# Tuning a nanobody against a galactose-binding domain

The target was a protein from Timema stick insects, annotated as containing a beta-galactosidase galactose-binding domain. The sequence used may be just one domain of it.

Target sequence: MYRVTVDVSSPHDTFLDMSSWGKGNVFVNGFNVGRYFPAAGPAKTLYIPAPLLNAGTNEILVFELFTPASQLVFRETPILG

The binder was a 126-residue nanobody, numbered here sequentially along its chain and not by an antibody scheme.

Starting design: QVQLVESGGGLVQAGGSLRLSCAVSGRTFSTYGMGWFRQAPGKEREFVAGISRNGRMTYVADSAKGRFTISRDNAKNSVYLQMDSLKPEDTALYYCAAVDSSEYVLAFSESLFDYWGQGTQVTVSS

The predicted pose of the binder on its target:
Amino acid sequence: MYRVTVDVSSPHDTFLDMSSWGKGNVFVNGFNVGRYFPAAGPAKTLYIPAPLLNAGTNEILVFELFTPASQLVFRETPILG
Amino acid sequence: QVQLVESGGGLVQAGGSLRLSCAVSGRTFSTYGMGWFRQAPGKEREFVAGISRNGRMTYVADSAKGRFTISRDNAKNSVYLQMDSLKPEDTALYYCAAVDSSEYVLAFSESLFDYWGQGTQVTVSS
Repeated sequence: MYRVTVDVSSPHDTFLDMSSWGKGNVFVNGFNVGRYFPAAGPAKTLYIPAPLLNAGTNEILVFELFTPASQLVFRETPILG
Repeated sequence: QVQLVESGGGLVQAGGSLRLSCAVSGRTFSTYGMGWFRQAPGKEREFVAGISRNGRMTYVADSAKGRFTISRDNAKNSVYLQMDSLKPEDTALYYCAAVDSSEYVLAFSESLFDYWGQGTQVTVSS
């Protein structure tokens, strides 16, 4: 389990770039935002709608089954392909 | 080319505060995500704090969480690191870095950063 805390001044829709991760699930502030498996599909990001984010501190939990990455990257757009 | 110049380092007693500044030359500062890294003697350079290009998301490494705050002023082409409650273990050369990607909101791996400053020394005495 990997825990990251990020501060967001004004919540907005964003995407977690999981392209460097193996396979697992991500939780944002306790809500399961989905399963990632970038090697298997065209989608390499997980969508985080603005209502799941707090203004201020947010907790991201990554439950990785294979090989964890050394970084967590947020993007303004999804990665498809 | 993009140049980054850090300032504000110095000698401070434990428990004290410093504010580091990084002035960024160039016309597209607002398209850069920015980060602070540090390197203590004999150690690898480590991520300290990062801020998205629009300033809406920040991340501070666990070792500095609650004590350091990153901010930016796009009108002044500058990024800042406010360092409070300093400890001797914070002693290091602090680097400002930039990533030129409109798609990266927040990154903390040094391999993603394209441009680096020369560093400013912070020394915290007990």

The site centred on two stretches of the target: a strand and loop from Tyr2 to Thr14, and a strand from Ser70 to Arg75. The nanobody's CDR2 loop began against the first and its CDR3 loop against the second. Every structure and every effect on binding described here was computed, not measured. Each trial mutated the running best, the top design up to that point.

## CDR2 and the far end of CDR3

Trial 1 paired F108Y with S109E in CDR3 and scored level with the starting design. Phe108 had rested against the target's Ser70, Gln71 and Leu72. Tyrosine lost Ser70 but hydrogen-bonded to the Leu72 backbone, while Glu109 leaned on the target's Gln71 as serine had. The added polar groups brought no net gain, and neither was kept.

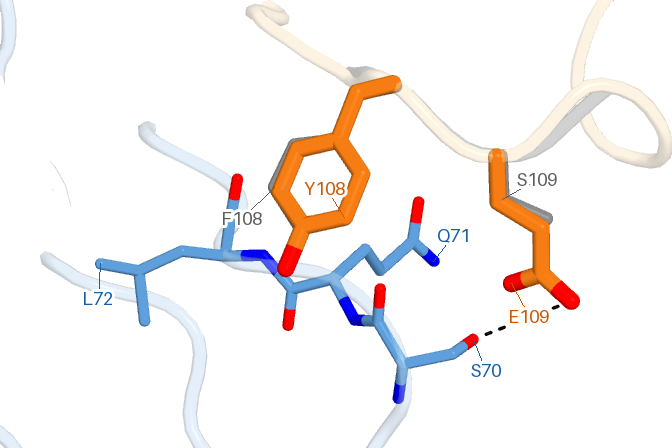
F108Y and S109E beside the target's Ser70, Gln71 and Leu72, with old side chains in gray, new ones in orange and target residues in blue. Here and below, any dashes link polar atoms that lie close in one sampled model; the discussion ignores those that don't recur across predictions.

Trial 2, Y59G in CDR2, also left predicted binding about unchanged. The tyrosine had lain on the target's Val4 and Thr5, whereas glycine only grazed Thr5, and the hydrogen bond from the binder's framework Lys65 to Thr5 disappeared. Those contacts seemed dispensable at this stage, but with nothing gained, Tyr59 stayed.

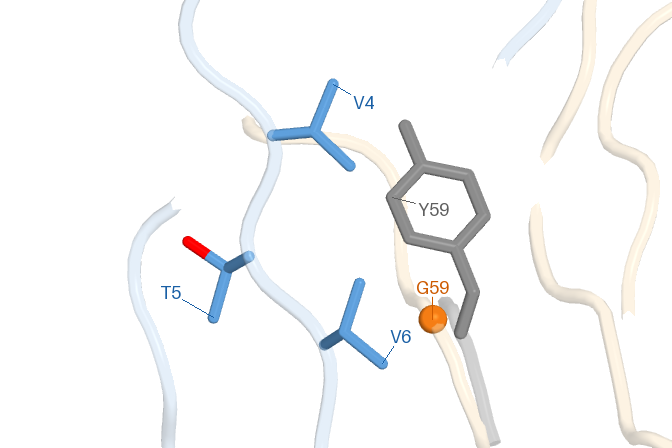
Y59G near the target's Val4, Thr5 and Val6.

In trial 3, R53Y and F108Q together made no real difference to the score. Arg53 in CDR2 had no stable contact, while tyrosine reached the target's Glu76 and hydrogen-bonded to it. Gln108 kept only the target's Gln71, giving up Ser70 and Leu72. A gain may have cancelled a loss, and the starting design remained the running best.

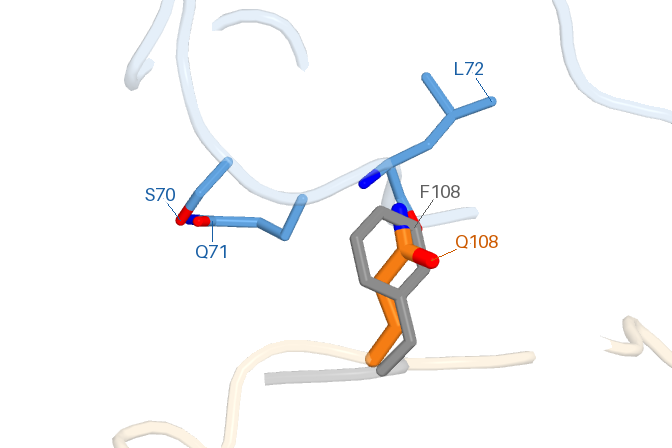
F108Q with the target's Ser70, Gln71 and Leu72.

Trial 4 tried S109G alone, which was predicted to bind more tightly and became the running best. Glycine gave up most of serine's contact with the target's Gln71, but the binder's Leu106 gained a backbone hydrogen bond with the target's Phe74. The binder's Arg56 lost its bond to the target's His12, and Phe108 left the target's Ser70. Glycine allows backbone angles that other residues resist, so it may have helped CDR3 settle against the strand.

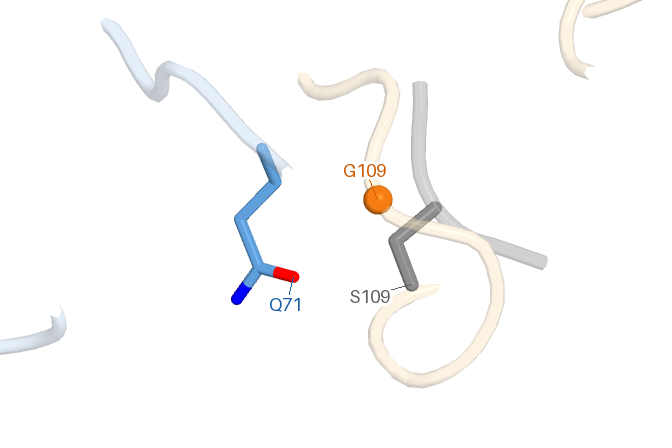
S109G next to the target's Gln71.

## The His12 loop and the Phe74 strand

Trial 5 combined R56Y in CDR2 with Y104M in CDR3. It scored above the running best, and both mutations were carried forward. Tyr56 preserved arginine's backbone bonds to the target's Ser9, and added packing and a hydrogen bond with His12, whose ring is a natural partner for an aromatic side chain. Tyr104 had lain on the target's Val73 and Arg75, whereas the more flexible Met104 bonded backbone to backbone with Phe74. Either change, or both, could have supplied the gain.

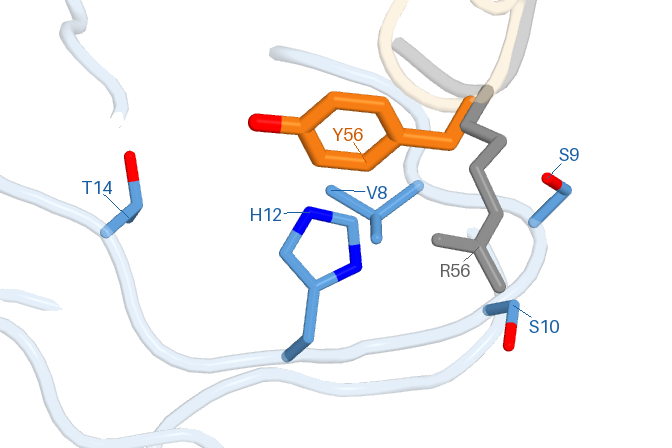
R56Y among the target's Val8, Ser9, Ser10, His12 and Thr14.

With L106Q and A107S, trial 6 was predicted to bind more weakly and was dropped. Leu106 had nestled among the target's Val6, Leu72 and Phe74. Glutamine retained the backbone bond to Leu72 but traded that hydrophobic cluster for Val4. Ser107, like alanine, merely brushed the target. A polar amide in a greasy spot was the likelier culprit, although it was not tested alone.

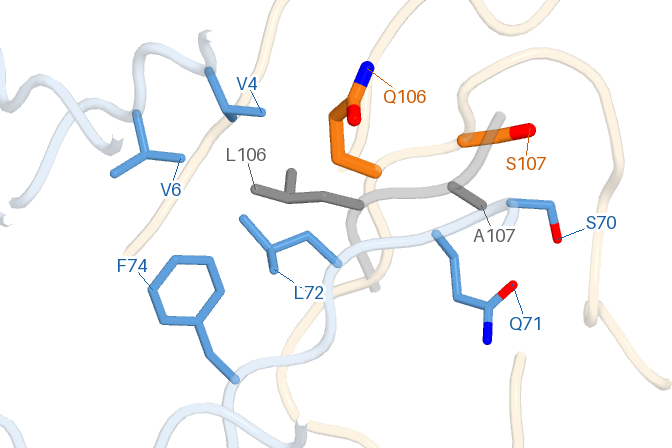
L106Q and A107S with the target's Val4, Val6, Ser70, Gln71, Leu72 and Phe74.

Trial 7, E103K with A107L, scored below the running best too. Glu103 had sat near the target's similarly charged Glu76, but lysine ended up near Arg75, exchanging one potential repulsion for another. Leu107 lost even alanine's faint contact with the target's Ser70 to Leu72. Neither mutation was retained.

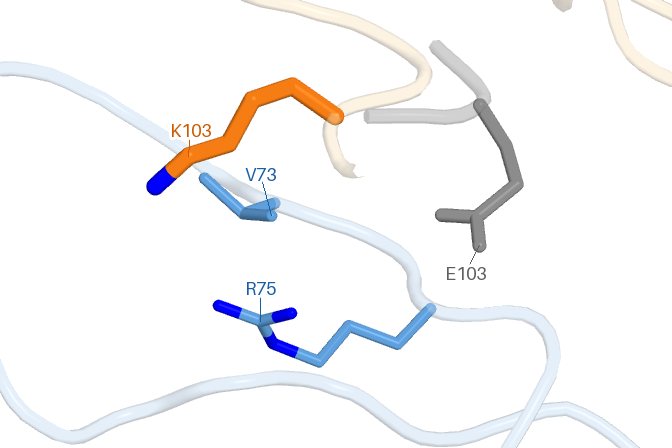
E103K near the target's Val73 and Arg75, with the old binder laid onto the new pose.

## CDR3 along Ser70 to Leu72

G109V, in trial 8, weakened predicted binding. Valine pressed against the target's Ser70, which glycine had only skimmed, so more contact was no help. Its branched side chain restricts the backbone, consistent with the idea that this position benefited from flexibility. Gly109 stayed.

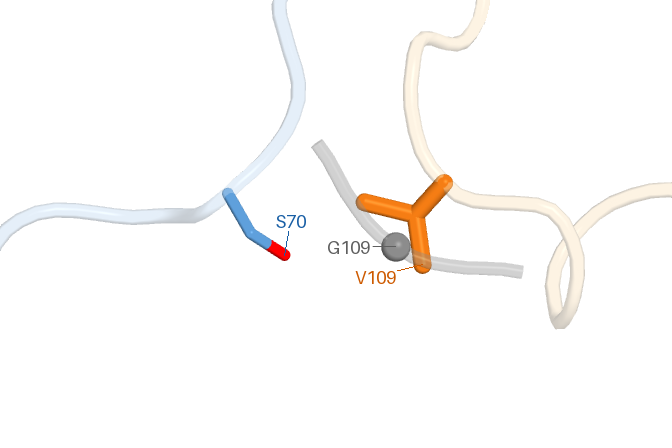
G109V beside the target's Ser70.

Trial 9 brought in S102P and F108L, scored above the running best and replaced it. Ser102 had lightly touched the target's Val73 to Arg75, and proline made no lasting contact. Phe108 had by now been lying on the target's Val4 and Ser70, with a backbone bond to Ser70. Leucine shifted both packing and bond to Leu72. The binder's Met104, Ser111 and Leu112 also picked up the target's Arg75, Gln71 and Val73, respectively. The loop appeared to have reseated itself, perhaps through proline's stiffness, leucine's smaller bulk, or both.

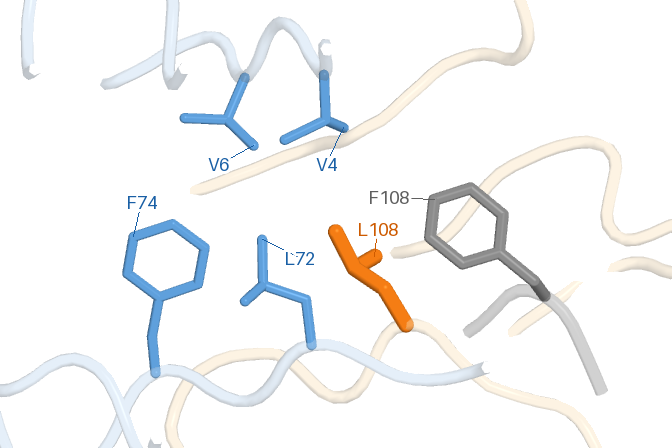
F108L with the target's Val4, Val6, Leu72 and Phe74, the old binder being laid onto the new pose.

## The Val4 strand and the shape of CDR3

Trial 10 made the single mutation Y59I, and predicted binding became far weaker. Isoleucine kept tyrosine's contact with the target's Val4 and added Val6, so the contacts did not explain the drop. Nor was the ring clearly essential, since glycine had been tolerated in the starting design. Tyr59 remained.

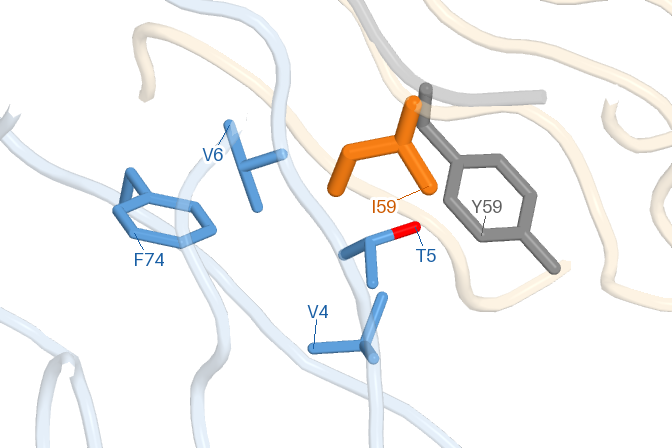
Y59I against the target's Val4, Thr5, Val6 and Phe74.

In trial 11, N54S with A107P scored below the running best and was set aside. Position 54 in CDR2 had no steady contact as either residue. Ala107 had grazed the target's Leu72, and proline grazed Ser70 and Gln71 instead. CDR3 shifted around it: the backbone bond with the target's Phe74 passed from Val105 to Glu103. Pro102 and Glu103 also took over from Met104 in packing against the target's Val73 and Arg75.

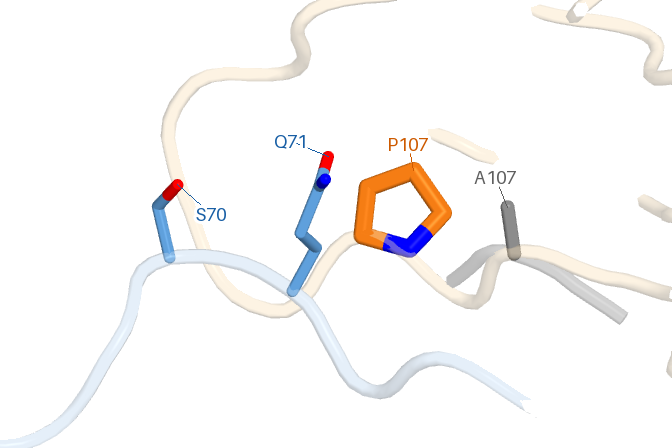
A107P near the target's Ser70 and Gln71, with the old binder laid onto the new pose.

Trial 12 combined S101G, A107P and F113Y. This design was predicted to bind more tightly, and all three joined the running best. Gly101 just reached the target's Arg75, where serine had made no stable contact, and position 113 had none before or after. Pro107 again moved from the target's Leu72 toward Ser70 and Gln71, and CDR3 shifted much as in trial 11, but now Glu103 also hydrogen-bonded to the target's Thr14. That bond may have mattered. Since Pro107 appeared in both a loss and a gain, its value could not be separated from that of its companions.

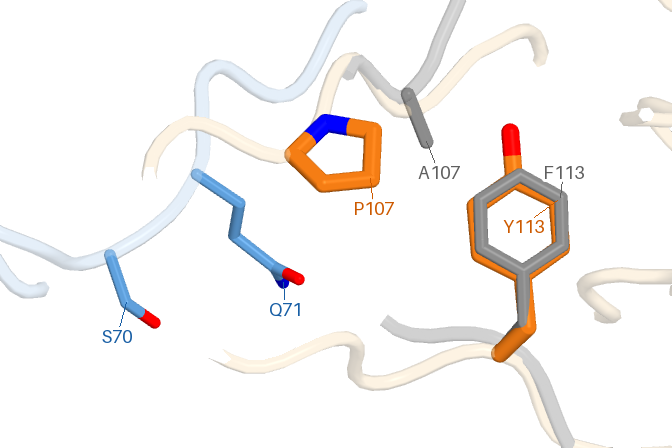
A107P and F113Y with the target's Ser70 and Gln71, the old binder being laid onto the new pose.

## Around Asp7, His12 and Thr14

T58V in CDR2, trial 13, scored about the same as the running best and was not adopted. Valine kept threonine's backbone bond with the target's Asp7 and added some packing there. A main-chain bond needs no side-chain hydroxyl, which probably explains the tolerance.

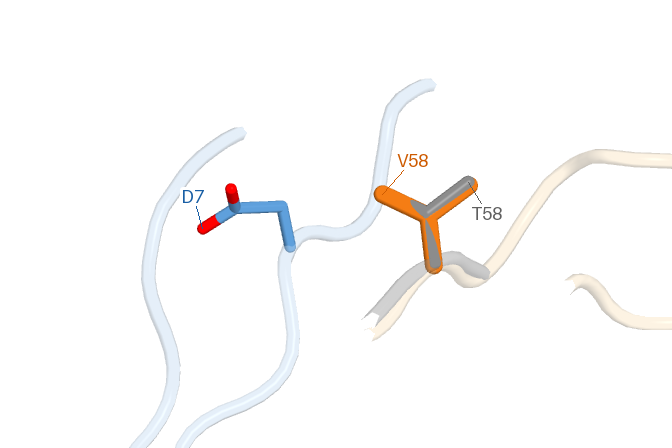
T58V next to the target's Asp7.

Trial 14 restored three starting residues through Y56R, P102S and M104Y, and it scored far below the running best. Arg56 still held the target's Ser9 and His12 but lacked tyrosine's contact with Val8. Ser102 lost proline's contact with the target's Val73, and Tyr104 touched Phe74 without methionine's backbone bond. The binder's Glu103 also lost hold of the target's Thr14 and Phe74, suggesting that these neighbouring CDR3 residues depended on one another. The reversions were discarded.

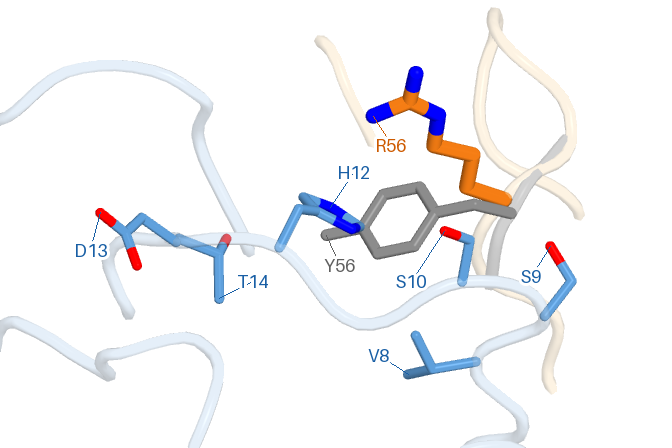
Y56R with the target's loop from Val8 to Thr14.

Trial 15 tested E103K by itself, and it was predicted to bind far more weakly. Glutamate had hydrogen-bonded to the target's Thr14 and the Phe74 backbone while lying along Phe74 to Glu76. Lysine lost both bonds and rested on Val73 and the positively charged Arg75, and the binder's Pro102 came off Val73. Together with trial 7, this suggested that lysine suited the spot poorly despite the nearby Glu76. Glu103 was retained.

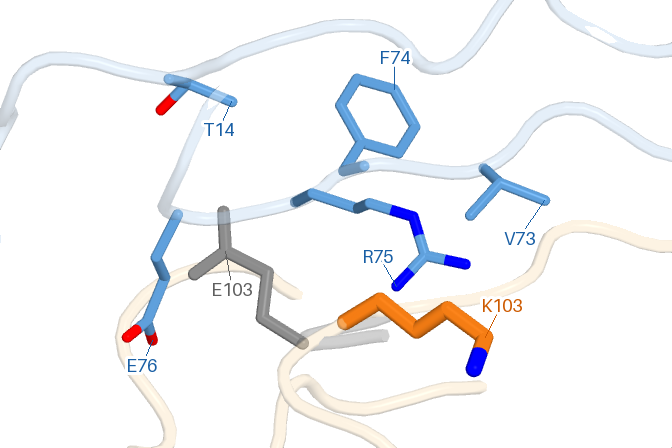
E103K among the target's Thr14, Val73, Phe74, Arg75 and Glu76.

Trial 16, Y56R with M104Y, also fell far below the running best. Arg56 again missed the target's Val8, while Tyr104 left Phe74 for Val73 and Arg75, losing the backbone bond. Pro102 was still present, so its removal was not required for a drop like that in trial 14. The Tyr56 and Met104 pair mattered, though their separate shares stayed unknown.

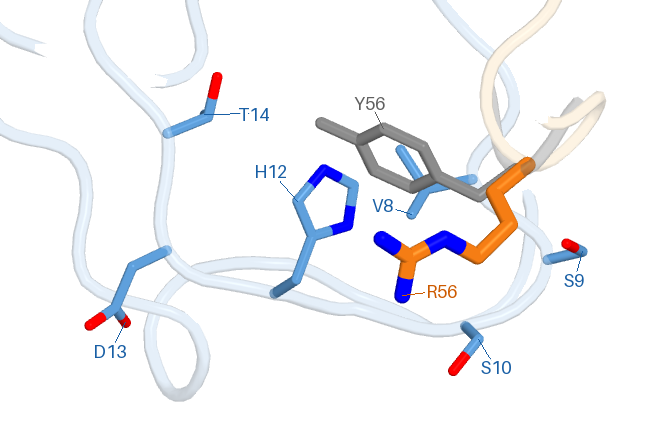
Y56R beside the target's Val8, Ser9, Ser10, His12, Asp13 and Thr14.

## What this target wants

The best design overall came from trial 12. It carried R56Y, S101G, S102P, Y104M, A107P, F108L, S109G and F113Y, and it scored far above the start with a confidently predicted interface.

Final design: QVQLVESGGGLVQAGGSLRLSCAVSGRTFSTYGMGWFRQAPGKEREFVAGISRNGYMTYVADSAKGRFTISRDNAKNSVYLQMDSLKPEDTALYYCAAVDGPEMVLPLGESLYDYWGQGTQVTVSS

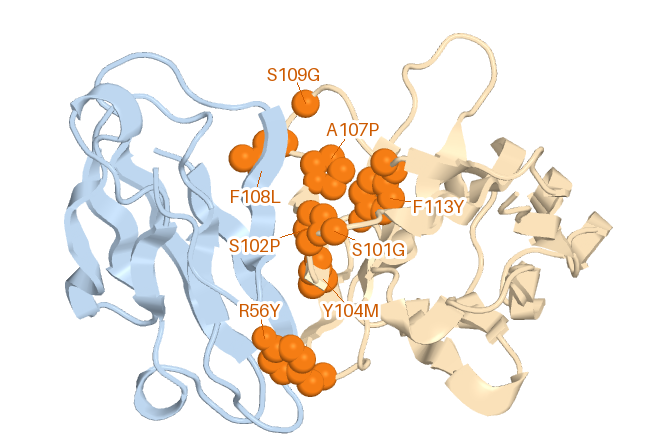
The whole final complex, with the target in pale blue, the binder in pale orange and side chains that differ from the start as orange spheres.

The predictions favored a binder that pairs its backbone with both stretches of the target. In CDR2, Tyr56 and Thr58 bonded to the target's Ser9 and Asp7. The Tyr56 ring covered the target's Val8 and His12, Met57 lay on Val6, Val8 and Phe74, and position 58 accepted threonine or valine.

In CDR3, Glu103 and Met104 bonded to the backbone of the target's Phe74, Leu106 to Leu72, and Leu108 and Gly109 to Ser70. The favored side chains were glutamate at 103, within reach of the target's Thr14, and flexible methionine at 104 in combination with Tyr56. Leucines at 106 and 108 supplied hydrophobic packing, on the target's Phe74 and on Tyr2 and Trp21 respectively, and glycine did best at 109. The prolines at 102 and 107 may have helped shape the loop, but neither was tested alone.

The predictions argued against lysine at 103, valine at 109, isoleucine at 59, the polar pair of Gln106 and Ser107, and Arg56 together with Tyr104. Extra side-chain contact was an unreliable guide, and the gains tended to come with changes in how the CDR3 backbone met the target's strand.